Mutating a minibinder against chorismate mutase

The target was a chorismate mutase from the Terrabacteria group, an enzyme that converts chorismate to prephenate. The site was a mostly helical surface with a few loop residues, mixing hydrophobic side chains with charged ones. Every structure and binding outcome here came from computation, with no experimental measurement behind it.

Target sequence: MPRADQRGTNHHTIGRTAVSTATSTASESTNPAGISPGDAAAELDNLREEIDTLDTQLIEMWNRRAELSKRIGQLRMASGGTRLVLDRERAIMSKFRTALGEDGSQVAMLLLRAGRGPL

Starting binder, 65 residues: MKLIKYMNEEEFVELMKEYYPDKYKPILEDPEADEKRKKEIRDYLNSEEQKDDLKDWWRELFLGN

In silico complex, binder last:
């Protein structure tokens, strides 16, 4: 795989690929699944590249959220107020559990801790 | 560390009781912070109300209200 691989995103593997005869090897050798081995390999590479991009974005959003949450927490502590229950944290955990299922509670807890940890 | 989805009610209460002190520790340990506010925080952290709130939270998460 060349490293200049803009990952071939456009030319042989776009979801709608393709050069009409680019399937030249695939059409004949395909089996019931309809995808040749070469086309499957190319699609795997594209999917992996997309995952890598998403992982980078997730990390960035995680760090941005943690910083904002820390600033919000410091401001709320300093302002005083009557709310001592964790109503915002409770709402956040509910949001993530609803969107992601049971593991969403764990994700939310980790996000909440990232916003309050000293590191 | 046990995953939250596997915790029973008492395990969750204990986890969040540890979380509450960490959240409020900066203000409780600041000698210039408002003493009335510190007292409110300490009173809540030692209360049956806190325990009931945390149990209610666990039930909301796992029983679905």
């Amino acid at each position: 795989m060349p490293r200049a691989d803009q990952r071939g995103t456009n030319h042989h593997t776009i979801g709608r690929t393709a050069v009409s005869t680019a399937t030249s090897t695939a059409s004949e050798s395909t089996n019931p699944a309809g995808i040749s081995p070469g086309d499957a390999a190319a699609e795997l590479d594209n999917l992996r590249e997309e995952i890598d991009t998403l992982d980078t974005q997730l990390i960035e959003m995680w760090n941005r959220r943690a910083e904002l949450s820390k600033r919000i927490g410091q401001l709320r502590m300093a302002s005083g107020g009557t709310r001592l229950v964790l109503d915002r944290e409770r709402a956040i955990m509910s949001k993530f559990r609803t969107a992601l299922g049971e593991d969403g509670s764990q994700v939310a807890m980790l996000l909440l801790r990232a916003g309050r940890g000293p590191l | 560390m046990k995953l939250i989805k596997y915790m029973n009610e008492e395990e969750f209460v204990e986890l969040m009781k540890e979380y509450y002190p960490d959240k409020y520790k900066p203000i409780l340990e600041d000698p210039e912070a408002d003493e009335k506010r510190k007292k409110e925080i300490r009173d809540y952290l030692n209360s049956e109300e806190q325990k009931d709130d945390l149990k209610d939270w666990w039930r909301e998460l796992f029983l679905g209200n």

Round 1 paired p.Lys5His, in a binder loop, with p.Tyr44Ala in helix 2. The way I saw it, this was a predicted loss for binding. Neither the start nor the variant could be placed reliably on the target, so contacts offered no explanation. The start remained the running best.

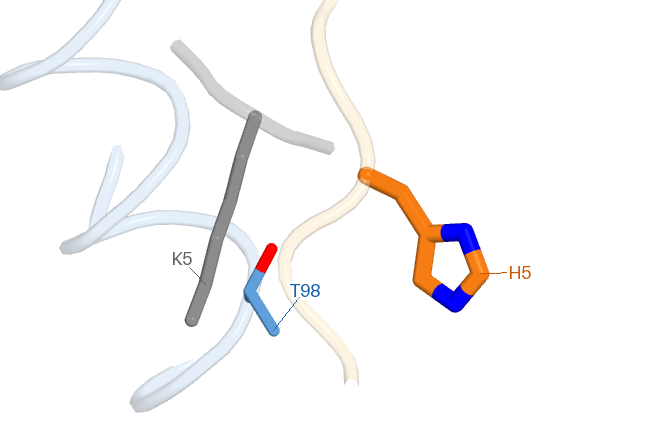
The p.Lys5His site near target Thr98, with the old binder laid onto the new pose, the old side chain gray, the new one orange and the target blue. Dashes in these pictures mark polar contacts in a single prediction; the text follows the consensus of the predictions, so the two can differ.

Round 2 tried p.Lys23Arg in helix 1 and p.Arg37Met in helix 2. Predicted binding afterwards was about on par with that of the running best. One mutation kept a positive charge and the other removed one, but the binding mode stayed uncertain and neither was kept.

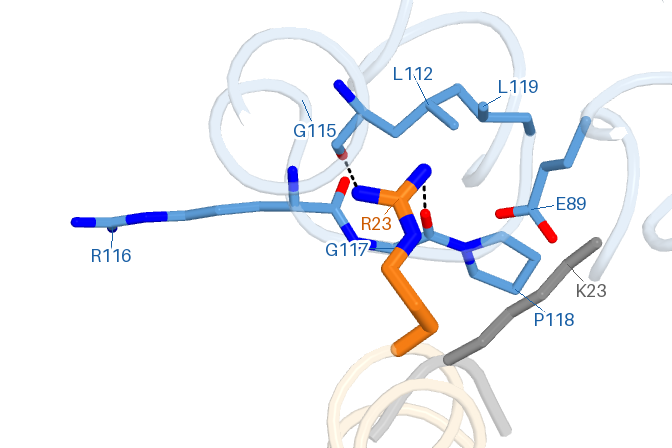
The p.Lys23Arg site with target Glu89, Leu112 and Gly115 through Leu119.

Round 3 modelled p.Pro26Asp in helix 1, and it appeared to enhance binding. The binder now had a credible placement, with its Asp26 just grazing target Gly117 and Pro118. So faint a contact explained little; removing a proline, which cannot donate a backbone hydrogen bond, may have helped the helix. This became the running best.

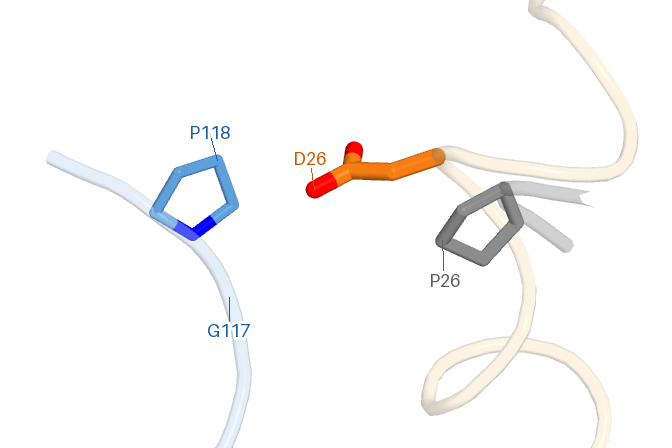
The p.Pro26Asp site with target Gly117 and Pro118.

Round 4 made p.Asn46Gly in helix 2, and the predicted direction for binding was downward. Binder Asn46 had no consistent target contact, yet the variant's placement became unreliable. Glycine's flexibility may have loosened the helix. Asn46 stayed.

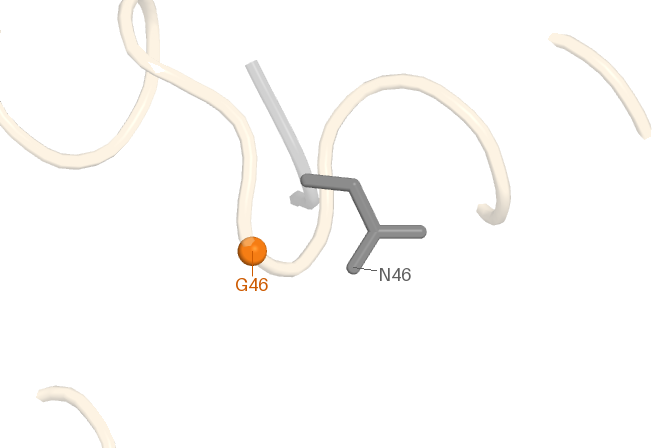
The p.Asn46Gly variant laid onto the earlier pose, with no target residue near enough to draw.

Round 5 combined p.Lys23Ser in helix 1 with p.Asp56Glu in helix 3, which made predicted binding weaker. Binder Lys23 had formed a salt bridge with target Glu89 and lain against target Val85 and the like-charged Arg116, while binder Asp56 had a backbone hydrogen bond with target Arg90. The variant had no dependable placement and was dropped. Losing the salt bridge was a plausible cause, though neither mutation was tested alone.

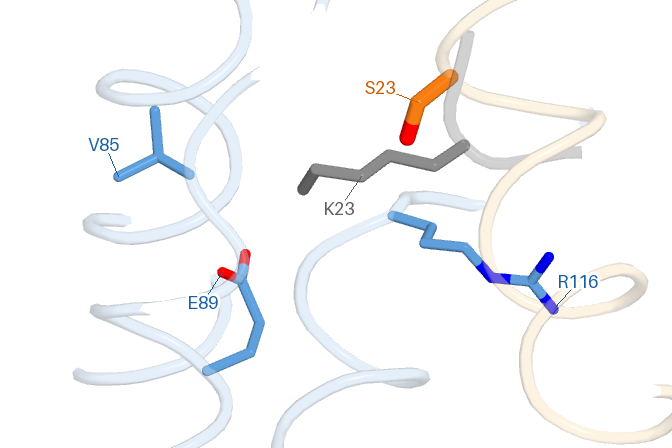
The p.Lys23Ser site with target Val85, Glu89 and Arg116.

In round 6, the variant with p.Pro21Asp and p.Asp22Glu, both in helix 1, was predicted to engage the target more strongly than the running best did. Binder position 21 made no lasting contact either way, while position 22 traded a salt bridge with target Arg116 for packing against it. Binder Tyr19 lost its hydrogen bond to target Glu89, and binder Tyr24 and Tyr44 left target Thr82. The contacts did not explain the gain, but both mutations went forward.

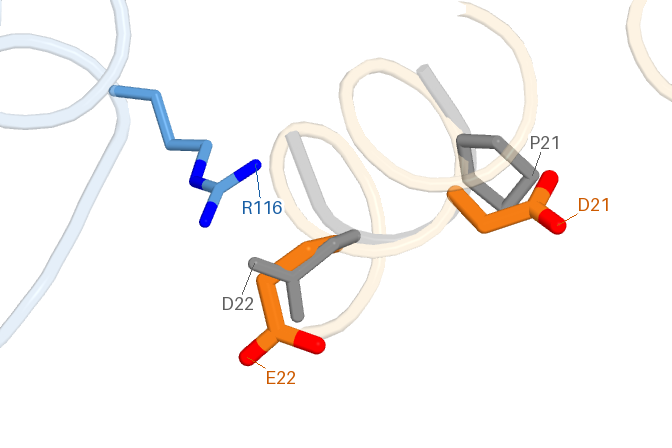
The p.Asp22Glu and p.Pro21Asp sites with target Arg116.

Round 7 tested p.Phe12Met in helix 1. As I read it, this was a large predicted loss for binding. Binder Phe12 had rested on target Met93, and with methionine the binding mode became uncertain. The rigid ring may have supported that contact or the binder's own core better than a flexible chain could. Phe12 stayed.

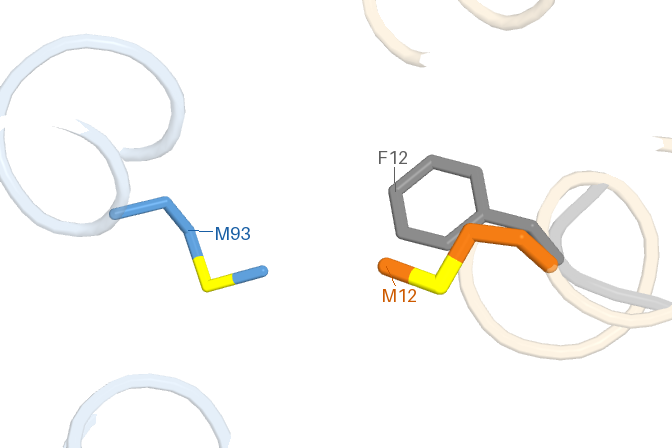
The p.Phe12Met site with target Met93.

Round 8 brought p.Leu15Phe and p.Ile27Glu into helix 1. Computed binding afterwards was better than that of the running best. Each position kept its target partner, Met109 for 15 and Met77 for 27. The tyrosine contacts lost in round 6 returned, while binder Met1 and Glu22 lost their packing on target Arg113 and Arg116, respectively. The larger ring might have seated the helix better, but the credit could not be divided. Both were kept.

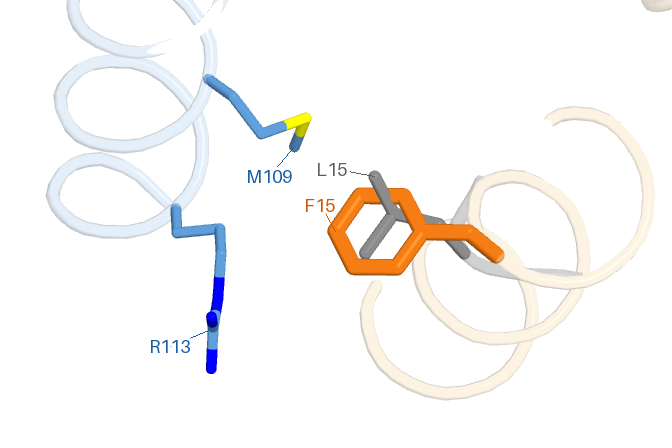
The p.Leu15Phe site with target Met109 and Arg113.

Round 9 modelled p.Tyr20Phe in helix 1 with p.Trp57Tyr in helix 3, and the pair appeared to impair binding severely. Without its hydroxyl, binder position 20 still touched target Leu86 and Glu89 but lost the hydrogen bond to Glu89. Binder Trp57 had spanned target Leu86, Glu89, Arg90 and Met93; tyrosine covered only Arg90 and Met93, though it hydrogen bonded to the Arg90 backbone. Packing on target Thr82 also disappeared. Either the missing hydroxyl or the smaller ring could have been responsible, and both mutations were dropped.

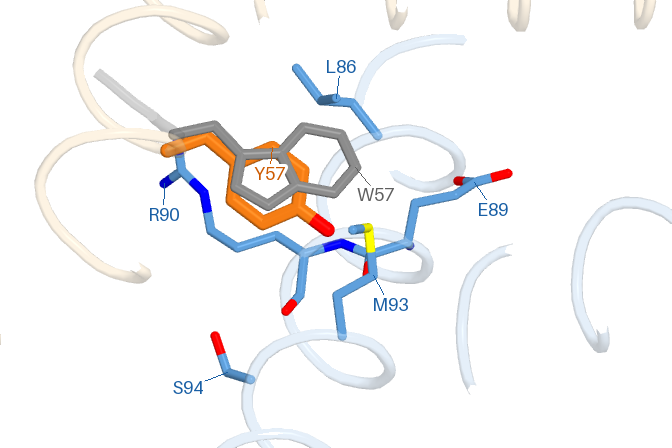
The p.Trp57Tyr site with target Leu86, Glu89, Arg90, Met93 and Ser94.

Round 10 made p.Glu14Gln in helix 1 and p.Gln50His in helix 3, and the predicted direction for binding was upward. Binder position 14 had no regular partner before or after, and His50 gained only a glancing contact with target Leu86. That left the improvement largely unexplained. The pair joined the running best.

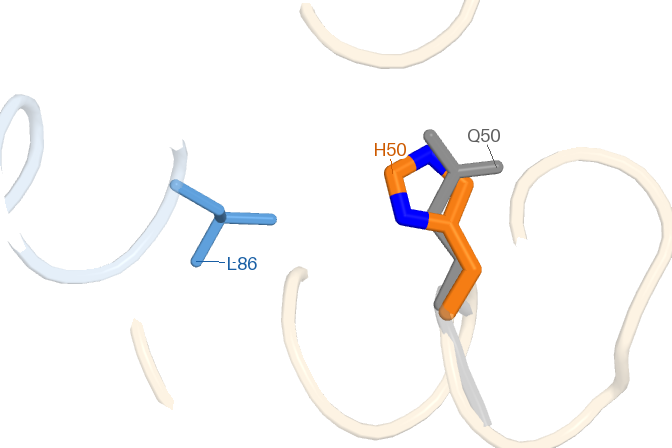
The p.Gln50His site with target Leu86.

Round 11 combined p.Glu27Val in helix 1 with p.Arg37Leu in helix 2, which made predicted binding essentially no different. Both positions still leaned on target Met77, although leucine could not reproduce the hydrogen bonds from binder Arg37 to the backbone of target Met77 and Gly80. Perhaps those bonds added little, or hydrophobic contact compensated. Neither mutation was kept.

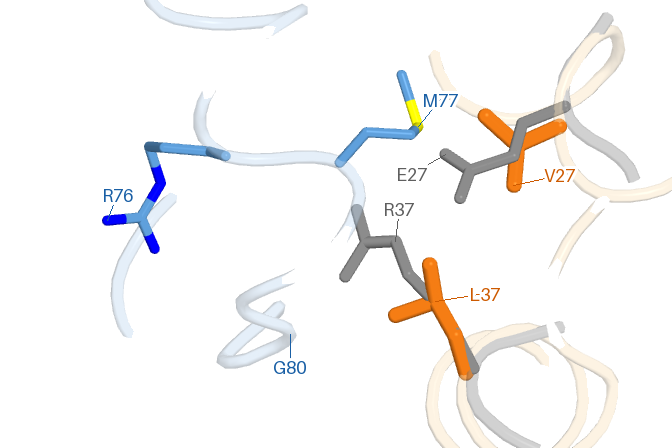
The p.Arg37Leu and p.Glu27Val sites with target Arg76, Met77 and Gly80.

In round 12, the variant with p.Met16Ala and p.Tyr19Asp, both in helix 1, was predicted to engage the target far less strongly than the running best did. Binder Ala16 no longer reached target Met109. Binder Tyr19 had hydrogen bonded to target Glu89 and nestled among Glu89, Met109 and Arg113; aspartate instead formed salt bridges with target Arg113 and Arg116. The new charge pairs apparently could not repay the lost contacts, which included packing on target Arg83 and Arg90. The variant was discarded.

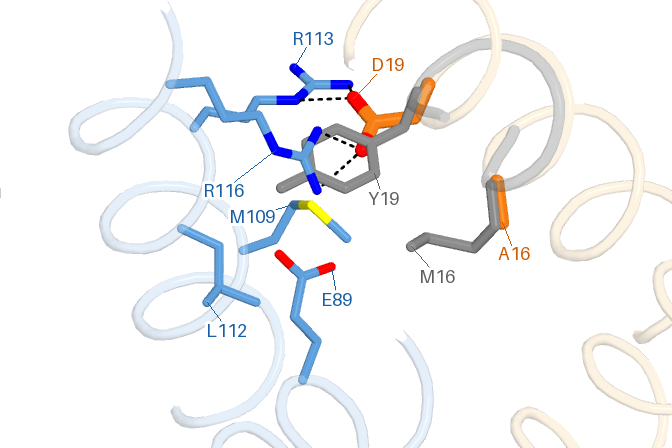
The p.Tyr19Asp and p.Met16Ala sites with target Glu89, Met109, Leu112, Arg113 and Arg116.

Round 13 paired p.Met16Leu in helix 1 with p.Tyr44Ala in helix 2. To my eye, this was a large predicted loss for binding. Binder Leu16 still met target Met109, but position 44 left target Thr82 and Arg83 for Leu84. Binder Tyr24 also moved to that leucine, and binder Tyr19 lost its hold on target Glu89. I suspected that removing the ring let the interface slip, though the change at 16 could have contributed. Neither went forward.

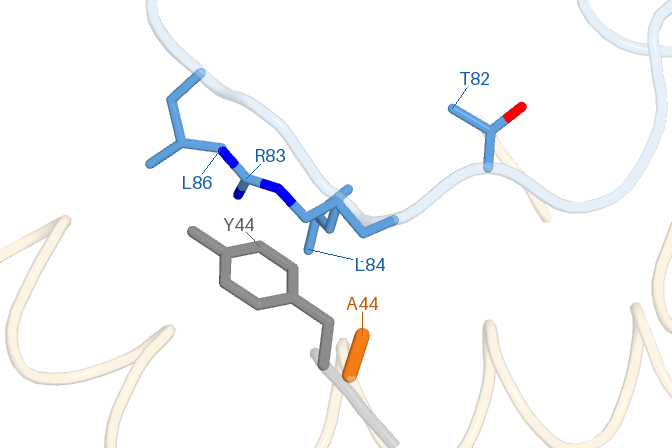
The p.Tyr44Ala site with target Thr82, Arg83, Leu84 and Leu86.

Round 14 tried p.Tyr44Val in helix 2 and p.Leu61Lys in helix 3. Computed binding afterwards was far worse than that of the running best. Binder position 44 again moved to target Leu84, the Tyr19 hydrogen bond broke, and binder Glu49 lost its salt bridge with target Arg83. Binder Leu61 had sat against target Met93 with a backbone hydrogen bond to Arg97, whereas lysine only brushed target Ser94 and Arg97. A positive charge probably suited that methionine and arginine poorly, but its effect was not isolated. Both were dropped.

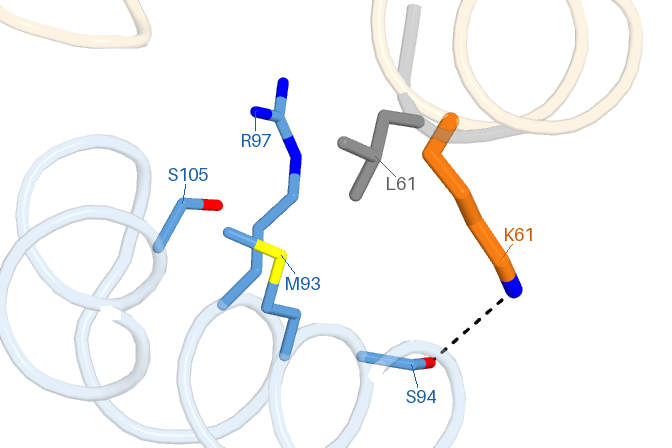
The p.Leu61Lys site with target Met93, Ser94, Arg97 and Ser105.

Round 15 modelled p.Ile4Gln in the N-terminal loop with p.Glu22Gln in helix 1, and they appeared to impair binding greatly. Binder Ile4 had tucked against target Ser105, Gln106 and Met109, with a backbone hydrogen bond to Gln106; glutamine held none of these. Binder Gln22 made fuller contact with target Arg116, but the whole binder shifted, and its Leu3, Lys5 and Met16 lost packing contacts. The loop may have needed a hydrophobic anchor. The running best stood.

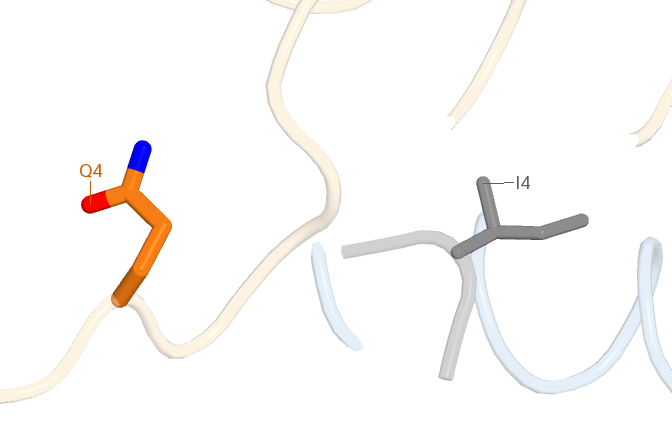
The p.Ile4Gln site, with the old binder laid onto the new pose and no target residue near enough to draw.

Round 16 made p.Lys5Ala in the loop and p.Glu27Leu in helix 1, and the predicted direction for binding was steeply downward. Binder Ala5 still touched target Glu102 but lost the salt bridge with Asp103, while binder Leu27 stayed on target Met77. Since valine had been tolerated at 27 in round 11, I suspected the lost charge, although both rounds involved paired changes. Neither mutation was kept.

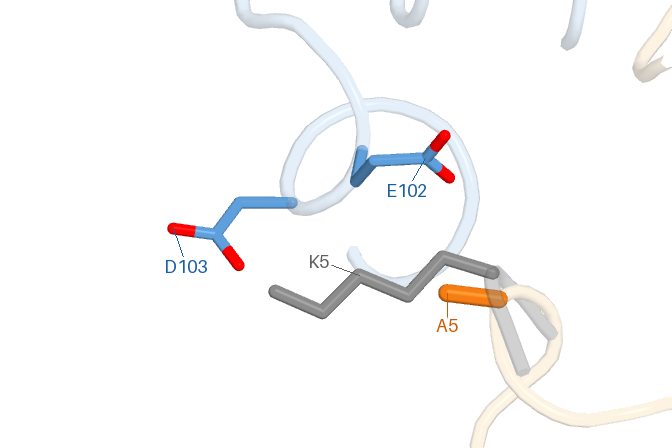
The p.Lys5Ala site with target Glu102 and Asp103.

The overall best was the round 10 design, predicted to bind far better than the start, with a confidently modelled interface. It carried p.Glu14Gln, p.Leu15Phe, p.Pro21Asp, p.Asp22Glu, p.Pro26Asp, p.Ile27Glu and p.Gln50His.

Final binder: MKLIKYMNEEEFVQFMKEYYDEKYKDELEDPEADEKRKKEIRDYLNSEEHKDDLKDWWRELFLGN

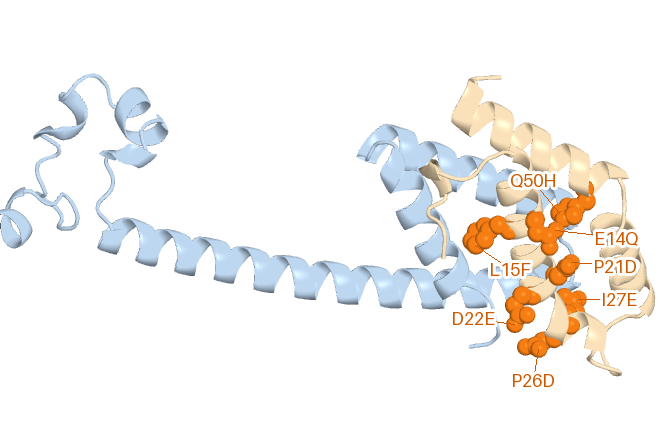
The final complex, with the target pale blue, the binder pale orange and side chains that differ from the start as orange spheres.

The predictions favored hydrophobic cover for the target's methionines: binder Ile4, Phe15, Met16 and Tyr19 around Met109, and binder Trp57 and Leu61 over Met93. They also favored binder tyrosines at 19 and 20 to hydrogen bond with target Glu89, and at 44 to lie across target Thr82 and Arg83. Complementary charges completed the interface, with binder Lys5 meeting target Asp103, binder Lys23 meeting target Glu89, binder Glu49 and Asp53 meeting target Arg83, and binder Glu60 meeting target Arg90.

The predictions disfavored methionine in place of binder Phe12 and glycine at 46, and preferred aspartate to proline at 26, each tested alone. On the less direct evidence of paired mutations, they also argued against shrinking the interface aromatics, putting polar side chains at binder positions 4 and 61, removing the salt-bridging lysines, or giving up packing to chase the target's arginines with extra acids.